Side-chain substitutions in a minibinder against L-rhamnose mutarotase

The target was L-rhamnose mutarotase from Eubacteriales, with the sequence: MEKRVWTGKILPGKLEEYIRTHQQIWPEMTEALNTQGIHNYTIWNNNDTVIGYYECESLQYADKVKQESEICKRWAELMGGIMVLDAEPETNEIKSYQQIFGHK

The starting design was a three-helix minibinder of 67 residues: QESEEEEKKVKKMLRRLQRMLKIMEKNPGKVSERRVKKMKRVIKEAKKNGDYEKIKKLFYRRMMRAF

The predicted pose of the binder on its target:
């Protein structure tokens, strides 16, 4: 079982649109998440900050499927007008997070 | 495939990359200033030369993991 946390910022004035697009998620995007082997996906928001968490069998497999998915490309295009992902200061790569605790 | 449709899509991606740069600039110290300046230069040159593939590559690099 592998896990990913990501963070980002909602663009000014876009919070309601961000929430609506997830509450009315495309059925094809739900299928894309399932094909990636993703489950227990939650997204949390405070002000302009968003935090996402999900689990999957393999991050490498999920990422490969995502990169090859036309539906995920269309979702990325939609999200490009709504939010940005946080980046690492030195490399400008998507910020990554390490798990340091878990309780079942 | 169709040049006009591709051009419209790429122009939208470009506007969104430029917006992302403005957001990065508002948070000094969170993103490397050197990398932001480089990204600005690459985007400016791609726009001037009509280099659609470079703009698409930059956009998906930033957004494919967004949800």
């Amino acid at each position: 079982m592998e896990k990913r946390v990501w963070t980002g910022k909602i663009l000014p004035g876009k919070l309601e649109e961000y929430i609506r697009t997830h509450q009315q998620i495309w059925p094809e995007m739900t299928e894309a998440l399932n094909t990636q082997g993703i489950h227990n996906y939650t997204i949390w928001n405070n002000n302009d900050t968003v935090i996402g968490y999900y689990e999957c069998e393999s991050l490498q497999y999920a990422d490969k499927v995502k990169q090859e998915s036309e539906i995920c490309k269309r979702w990325a295009e939609l999200m490009g007008g709504i939010m940005v992902l946080d980046a690492e200061p030195e490399t400008n790569e998507i910020k990554s997070y390490q798990q340091i605790f878990g309780h079942k | 495939q169709e040049s006009e449709e591709e051009e419209k899509k790429v122009k939208k991606m470009l506007r969104r990359l430029q917006r992302m740069l403005k957001i990065m600039e508002k948070n000094p110290g969170k993103v490397s200033e050197r990398r932001v300046k480089k990204m600005k230069r690459v985007i400016k040159e791609a726009k001037k030369n009509g280099d659609y593939e470079k703009i698409k590559k930059l956009f998906y690099r930033r957004m494919m993991r967004a949800f």

The site included a helical stretch of the target around Lys73 and Glu77, the strand and loop from Met83 to Ile94, and a largely hydrophobic pocket lined by His22, Ile25, Leu33, Tyr41, Ile43 and Trp75. The binder's terminal Phe67 initially lay in this pocket. All structures and binding outcomes were computed, not measured. Each round was compared with the best design up to that point, termed the working design.

The first round paired K30F with Y60Q and was predicted to be severely damaging. Binder Lys30, in a loop, had only grazed target Glu88 and Pro89, whereas Tyr60, in helix 3, had rested against target Lys73 and hydrogen-bonded to Glu77. Losing this aromatic support may have mattered, but the variant could not be placed reliably and neither substitution was tested alone.

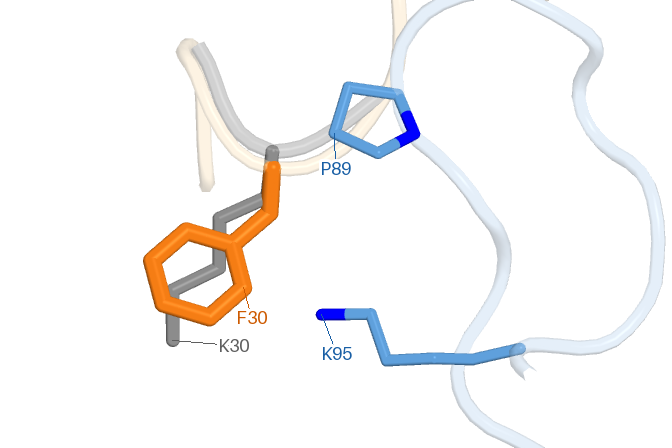
K30F overlaid on the earlier pose near target Pro89 and Lys95, with the old side chain gray, the new one orange and target residues blue. Only one of the repeated predictions is pictured each time, with dashes for its possible hydrogen bonds; the description keeps to bonds found in a majority of the models.

In round 2, R62V was predicted to be strongly advantageous. In helix 3, the arginine had hydrogen-bonded to target Asn92, including its backbone; valine simply packed against that residue. The binder shifted, and the salt bridge to target Glu77 passed from its Lys9 to its Arg16. The long, charged side chain may have been holding the binder in a less favorable position. This variant became the working design.

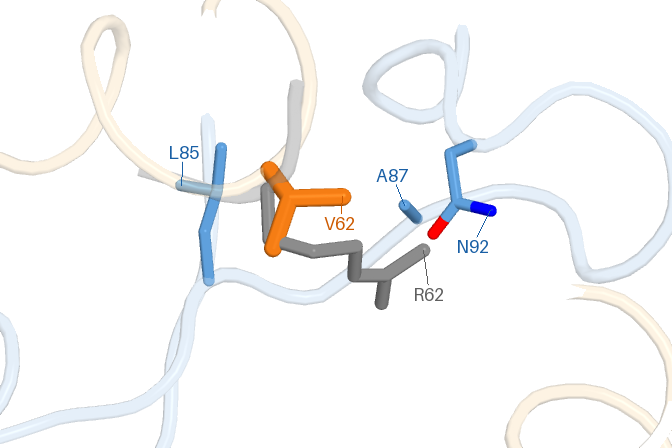
R62V with target Leu85, Ala87 and Asn92.

Round 3 combined R34K and F59V, with a damaging predicted effect. In helix 2, lysine preserved the arginine's salt bridge to target Glu90 and its contact with Pro89, but no longer packed against Glu90. In helix 3, Phe59 had merely brushed target Lys73, and valine made no stable contact. Either reduced packing or poorer support within the binder could have been responsible, and the pair was discarded.

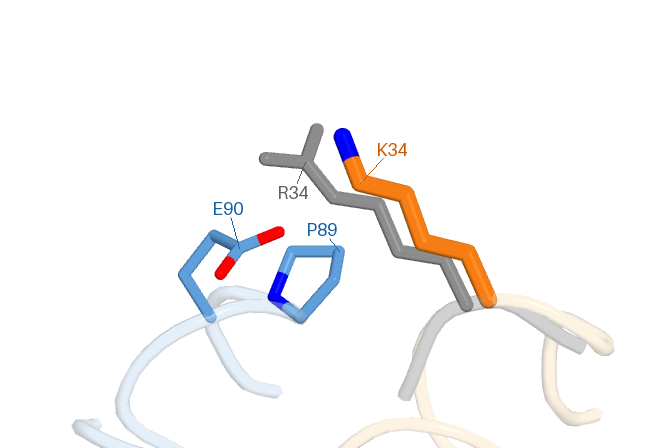
R34K with target Pro89 and Glu90.

M20V, in round 4, was predicted to be tolerated, with no appreciable change. Both side chains lay against target Gly80 from helix 1, suggesting that a short hydrophobic group sufficed to cover this exposed backbone. The working design kept methionine.

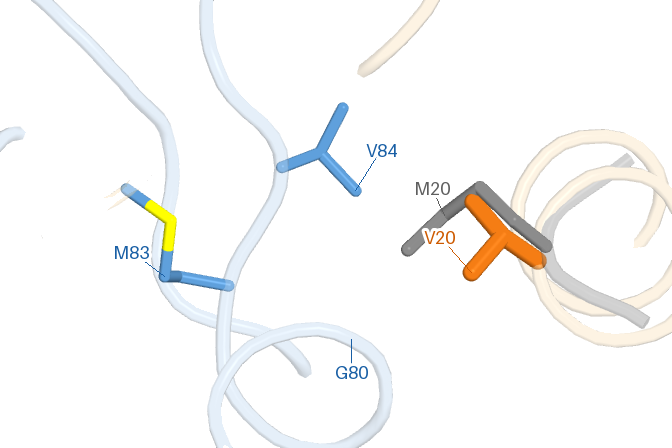
M20V with target Gly80, Met83 and Val84.

Round 5 introduced K30D and F67M, which together were predicted to be damaging. In the shifted pose, binder Lys30 lay along target Lys9 and Pro12, hydrogen-bonded to the Ile10 backbone and formed a salt bridge with Asp48. Aspartate exchanged all of this for a salt bridge to target Lys9. Binder Met67 retained the pocket contacts of phenylalanine and added a backbone hydrogen bond to target Trp75. The charge reversal therefore seemed the likelier cause, though it was not isolated. Neither change was kept.

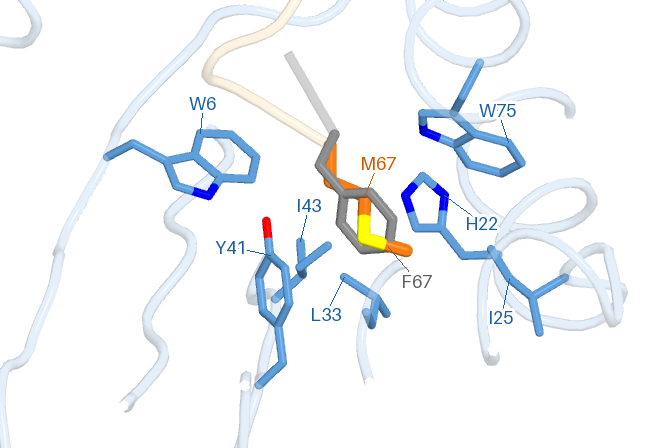
F67M among target Trp6, His22, Ile25, Leu33, Tyr41, Ile43 and Trp75.

The prediction for K38V in round 6 was neutral. Lysine in helix 2 had packed against target Glu90 without a salt bridge, and valine touched both Glu90 and Pro89. The positive charge thus appeared dispensable, but the substitution offered no gain and was left out.

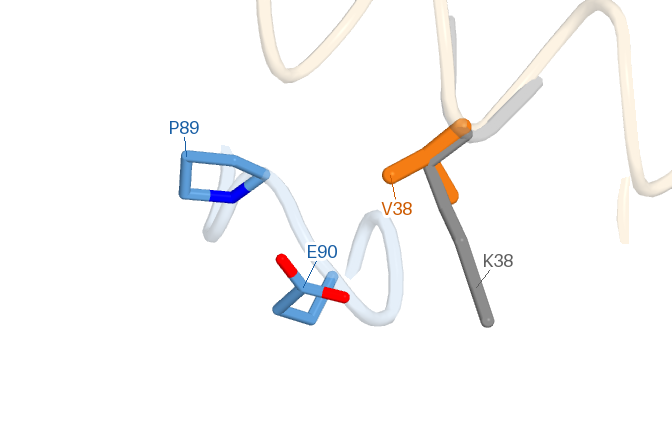
K38V with target Pro89 and Glu90.

In round 7, R61Q was predicted to be tolerated. From helix 3, glutamine maintained the hydrogen bond to the backbone of target Thr91 and the packing against Asn92, while a hydrogen bond replaced the salt bridge to Glu93. A neutral polar group evidently served about as well, and Arg61 stayed.

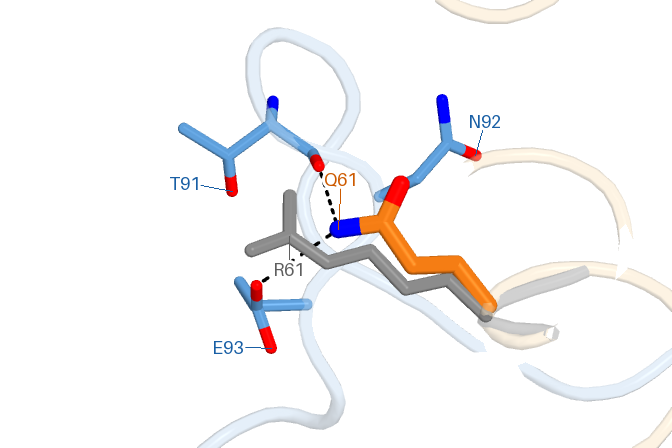
R61Q with target Thr91, Asn92 and Glu93.

Round 8 joined K38S to F67M and was predicted to be advantageous. Where binder Lys38 had only leaned on target Glu90, the small serine hydrogen-bonded to the backbone of Pro89 and Glu90. Binder Met67 again filled the pocket and gained the backbone hydrogen bond to target Trp75, although it lost touch with Met29. Elsewhere, binder Lys12 and Arg41 formed salt bridges with target Glu77 and Glu90, respectively, and binder Met13 met target Lys73. Closer polar pairing with the target loop was a plausible explanation, but credit could not be divided between the substitutions. Both entered the working design.

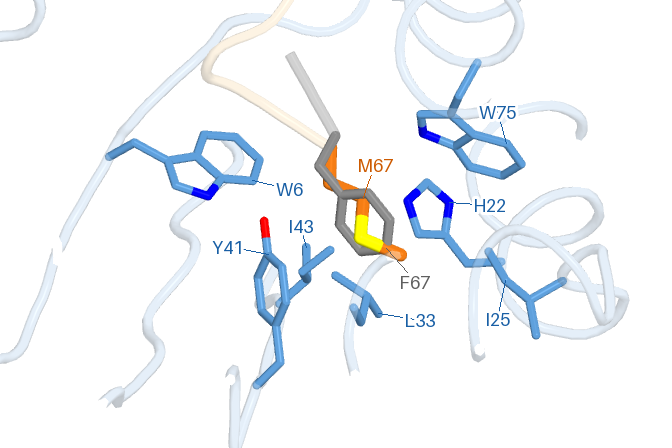
F67M in the pocket formed by target Trp6, His22, Ile25, Leu33, Tyr41, Ile43 and Trp75.

R65Y and A66W, made together in round 9, were predicted to be damaging. In the binder's tail, Arg65 had formed salt bridges with target Asp63 and Glu93, despite lying near Arg4. Tyrosine instead faced the target surface from Ala76 to Leu85. Binder Ala66 had nestled against target Trp6, Met83 and Leu85, while tryptophan extended toward Arg4, Tyr54 and Asp63. The broader aromatic packing apparently did not repay the lost salt bridges and rearranged tail, and the pair was dropped.

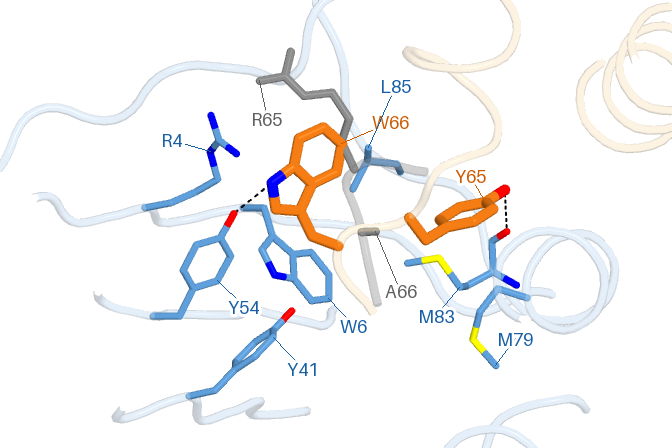
R65Y and A66W with target Arg4, Trp6, Tyr41, Tyr54, Met79, Met83 and Leu85.

Round 10 tested V42Q, for which essentially no change was predicted. Valine in helix 2 had made no persistent contact, whereas glutamine reached the backbone of target Glu90. The new hydrogen bond may have been offset by binder Met39 parting from target Asn92. Valine was retained.

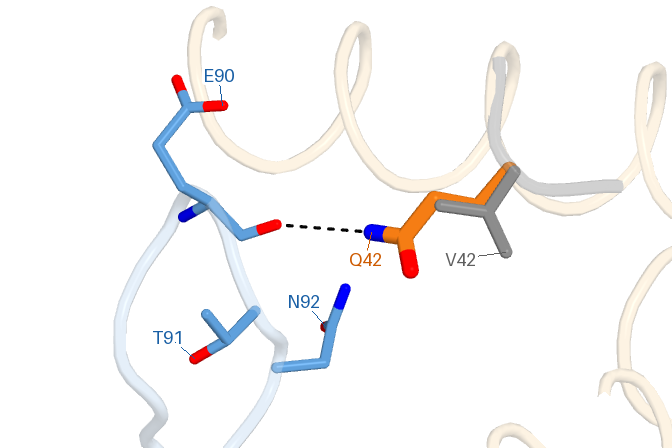
V42Q with target Glu90, Thr91 and Asn92.

A damaging effect was predicted for R34A with M64V in round 11. Alanine removed binder Arg34's salt bridge to target Glu90 and scarcely reached Pro89. In helix 3, valine kept Met64's contacts with target Lys66 and Cys72 but fell short of Lys73. Both substitutions shortened a contacting side chain, so either could have contributed, and neither was adopted.

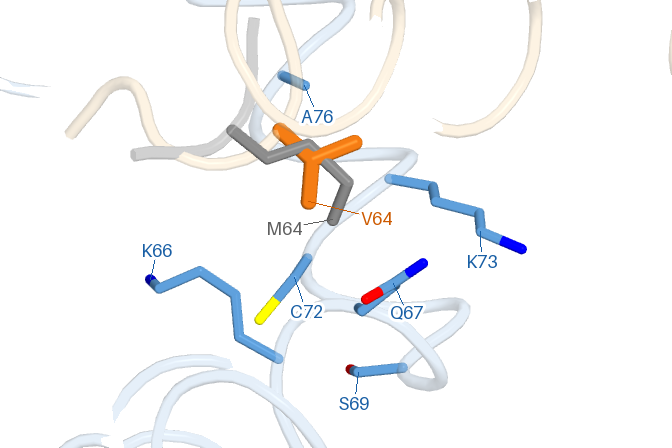
M64V with target Lys66, Gln67, Ser69, Cys72, Lys73 and Ala76.

In round 12, V31F was predicted to be severely damaging. Valine in the binder's first loop had sat against target Val84, and phenylalanine extended this contact to Lys9 and Leu11. However, binder Lys30 lost target Pro12, Met20 left target Gly80, and Arg16 lost its salt bridge to target Glu77. The ring probably pushed the neighboring interface out of position. The working design was unchanged.

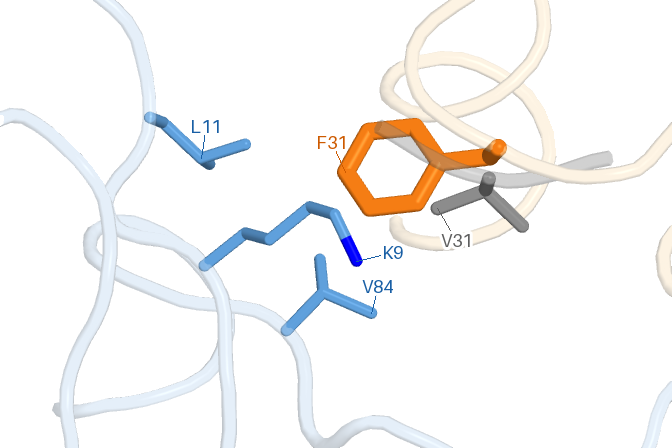
V31F with target Lys9, Leu11 and Val84.

R16K followed in round 13 and was predicted to be damaging. Lysine in helix 1 reproduced both the packing and the salt bridge with target Glu77, so its own contacts did not explain the result. Nearby, binder Lys12 and Met13 lost target Glu77 and Lys73, respectively, hinting that arginine seated the helix better. It was kept.

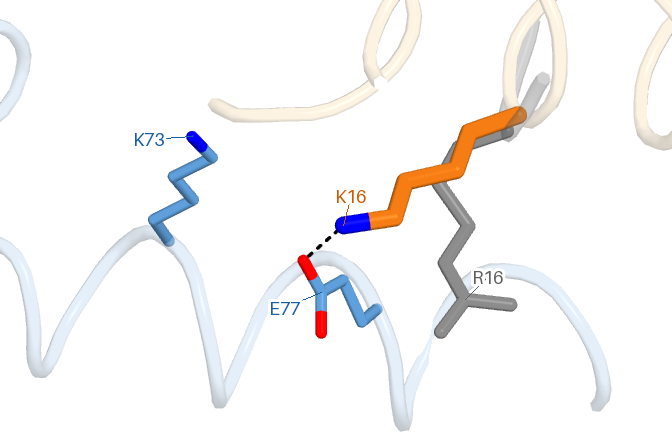
R16K with target Lys73 and Glu77.

Round 14 combined M20P and A66I, and the predicted effect was severely damaging. Proline gave up binder Met20's contact with target Gly80 and, lacking an amide hydrogen, probably distorted helix 1, whose contacts with target Lys73 and Glu77 diminished. At binder position 66, isoleucine left target Trp6 for Ala76 and Met79. The two effects could not be separated, and both substitutions were rejected.

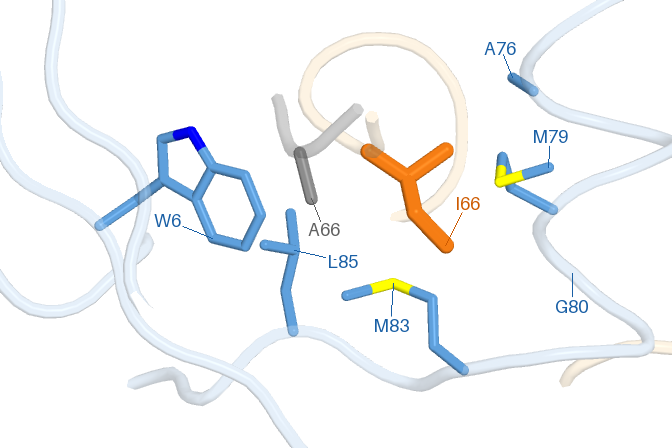
A66I with target Trp6, Ala76, Met79, Gly80, Met83 and Leu85.

For I23F in round 15, the prediction was severely damaging. Isoleucine in helix 1 had packed against target Leu11, and phenylalanine also touched Gly81. Yet binder Lys30 lost its hydrogen bond to the backbone of target Ile10, and the Lys12 and Met13 contacts of helix 1 disappeared. As at position 31, the space seemed too tight for a ring, so isoleucine remained.

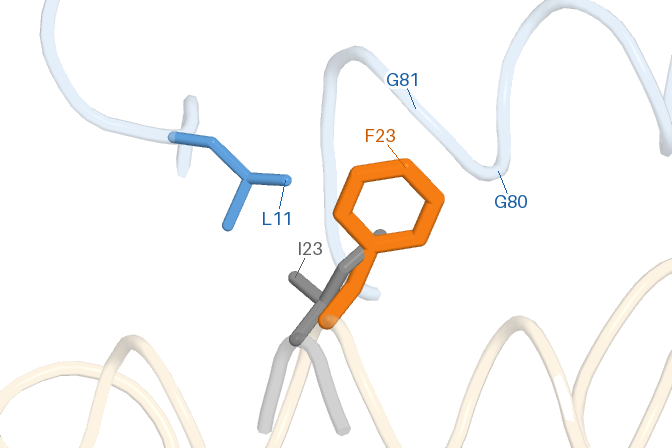
I23F with target Leu11, Gly80 and Gly81.

R35Y and M67V, in round 16, were together predicted to be severely damaging. Arg35 in helix 2 had hydrogen-bonded to target Asn92 and the Leu85 backbone while lying across Ala87 and Pro89. Tyrosine was unlikely to reproduce this arrangement, and valine was probably too short to fill the pocket as methionine or phenylalanine had. With no dependable model of the complex, both explanations remained tentative, and the pair was set aside.

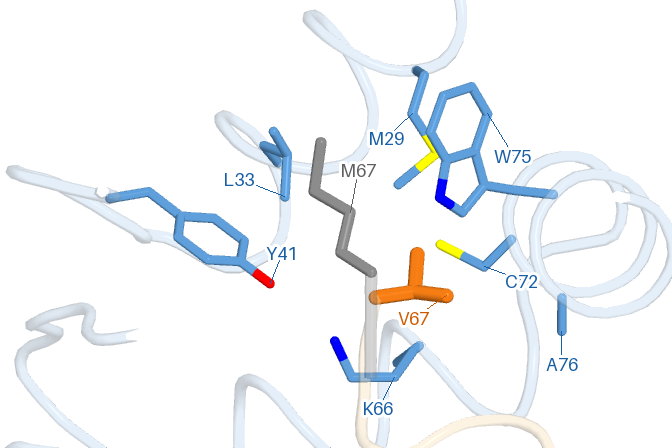
M67V with target Met29, Leu33, Tyr41, Lys66, Cys72, Trp75 and Ala76.

Round 17 examined A66V alone, which was predicted to be damaging. Valine kept contact with target Met83 but exchanged Trp6 and Leu85 for Ala76 and Met79, resembling the earlier isoleucine. Even a modest enlargement appeared to displace the tail from the recess that alanine occupied. The substitution was not carried forward.

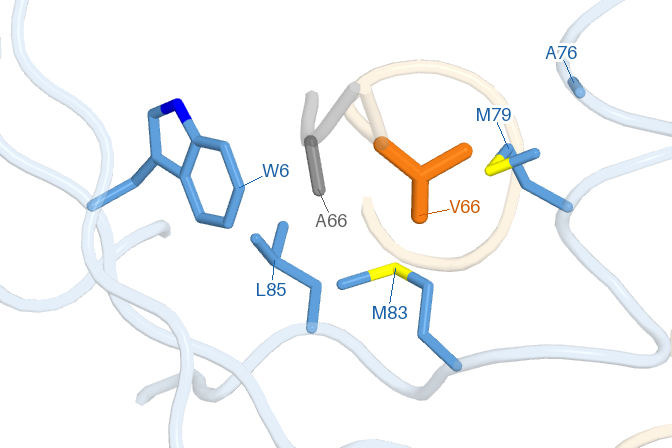
A66V with target Trp6, Ala76, Met79, Met83 and Leu85.

The best design overall came from round 8 and carried K38S, R62V and F67M. It had a confidently modelled interface and was predicted to bind far better than the starting design. Its sequence was: QESEEEEKKVKKMLRRLQRMLKIMEKNPGKVSERRVKSMKRVIKEAKKNGDYEKIKKLFYRVMMRAM

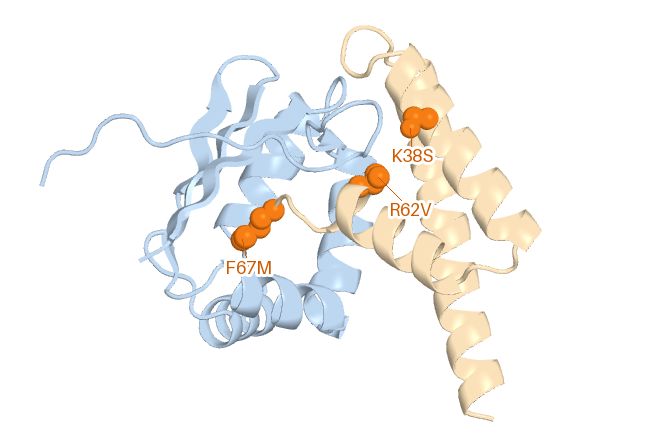
The final complex, with the target pale blue, the binder pale orange and the side chains that differ from the start as orange spheres.

Taken together, the predictions favored a long or aromatic hydrophobic residue at binder position 67, filling the pocket between target His22 and Trp75, preceded by a small alanine at 66. They preferred valine to arginine at 62, against target Asn92, and arginine to lysine at 16, against target Glu77. Compact aliphatic side chains suited binder positions 23 and 31, opposite target Leu11 and Val84. On the less certain evidence of paired substitutions, they also favored binder Lys30 near target Asp48, Arg34, Arg35 and Ser38 along the target's Leu85 to Asn92 segment, Met64 beside target Lys73, and Arg65 between target Asp63 and Glu93.

Binder positions 20, 42 and 61 accepted valine, glutamine and glutamine, respectively, without predicted benefit. The changes to avoid were aromatic rings at 23 or 31, enlargement at 66 and, more tentatively, proline within helix 1, an acidic residue at 30 or a short side chain at 67. Added bulk repeatedly made new local contacts at the expense of established ones, and the predictions favored side chains that fitted the available space.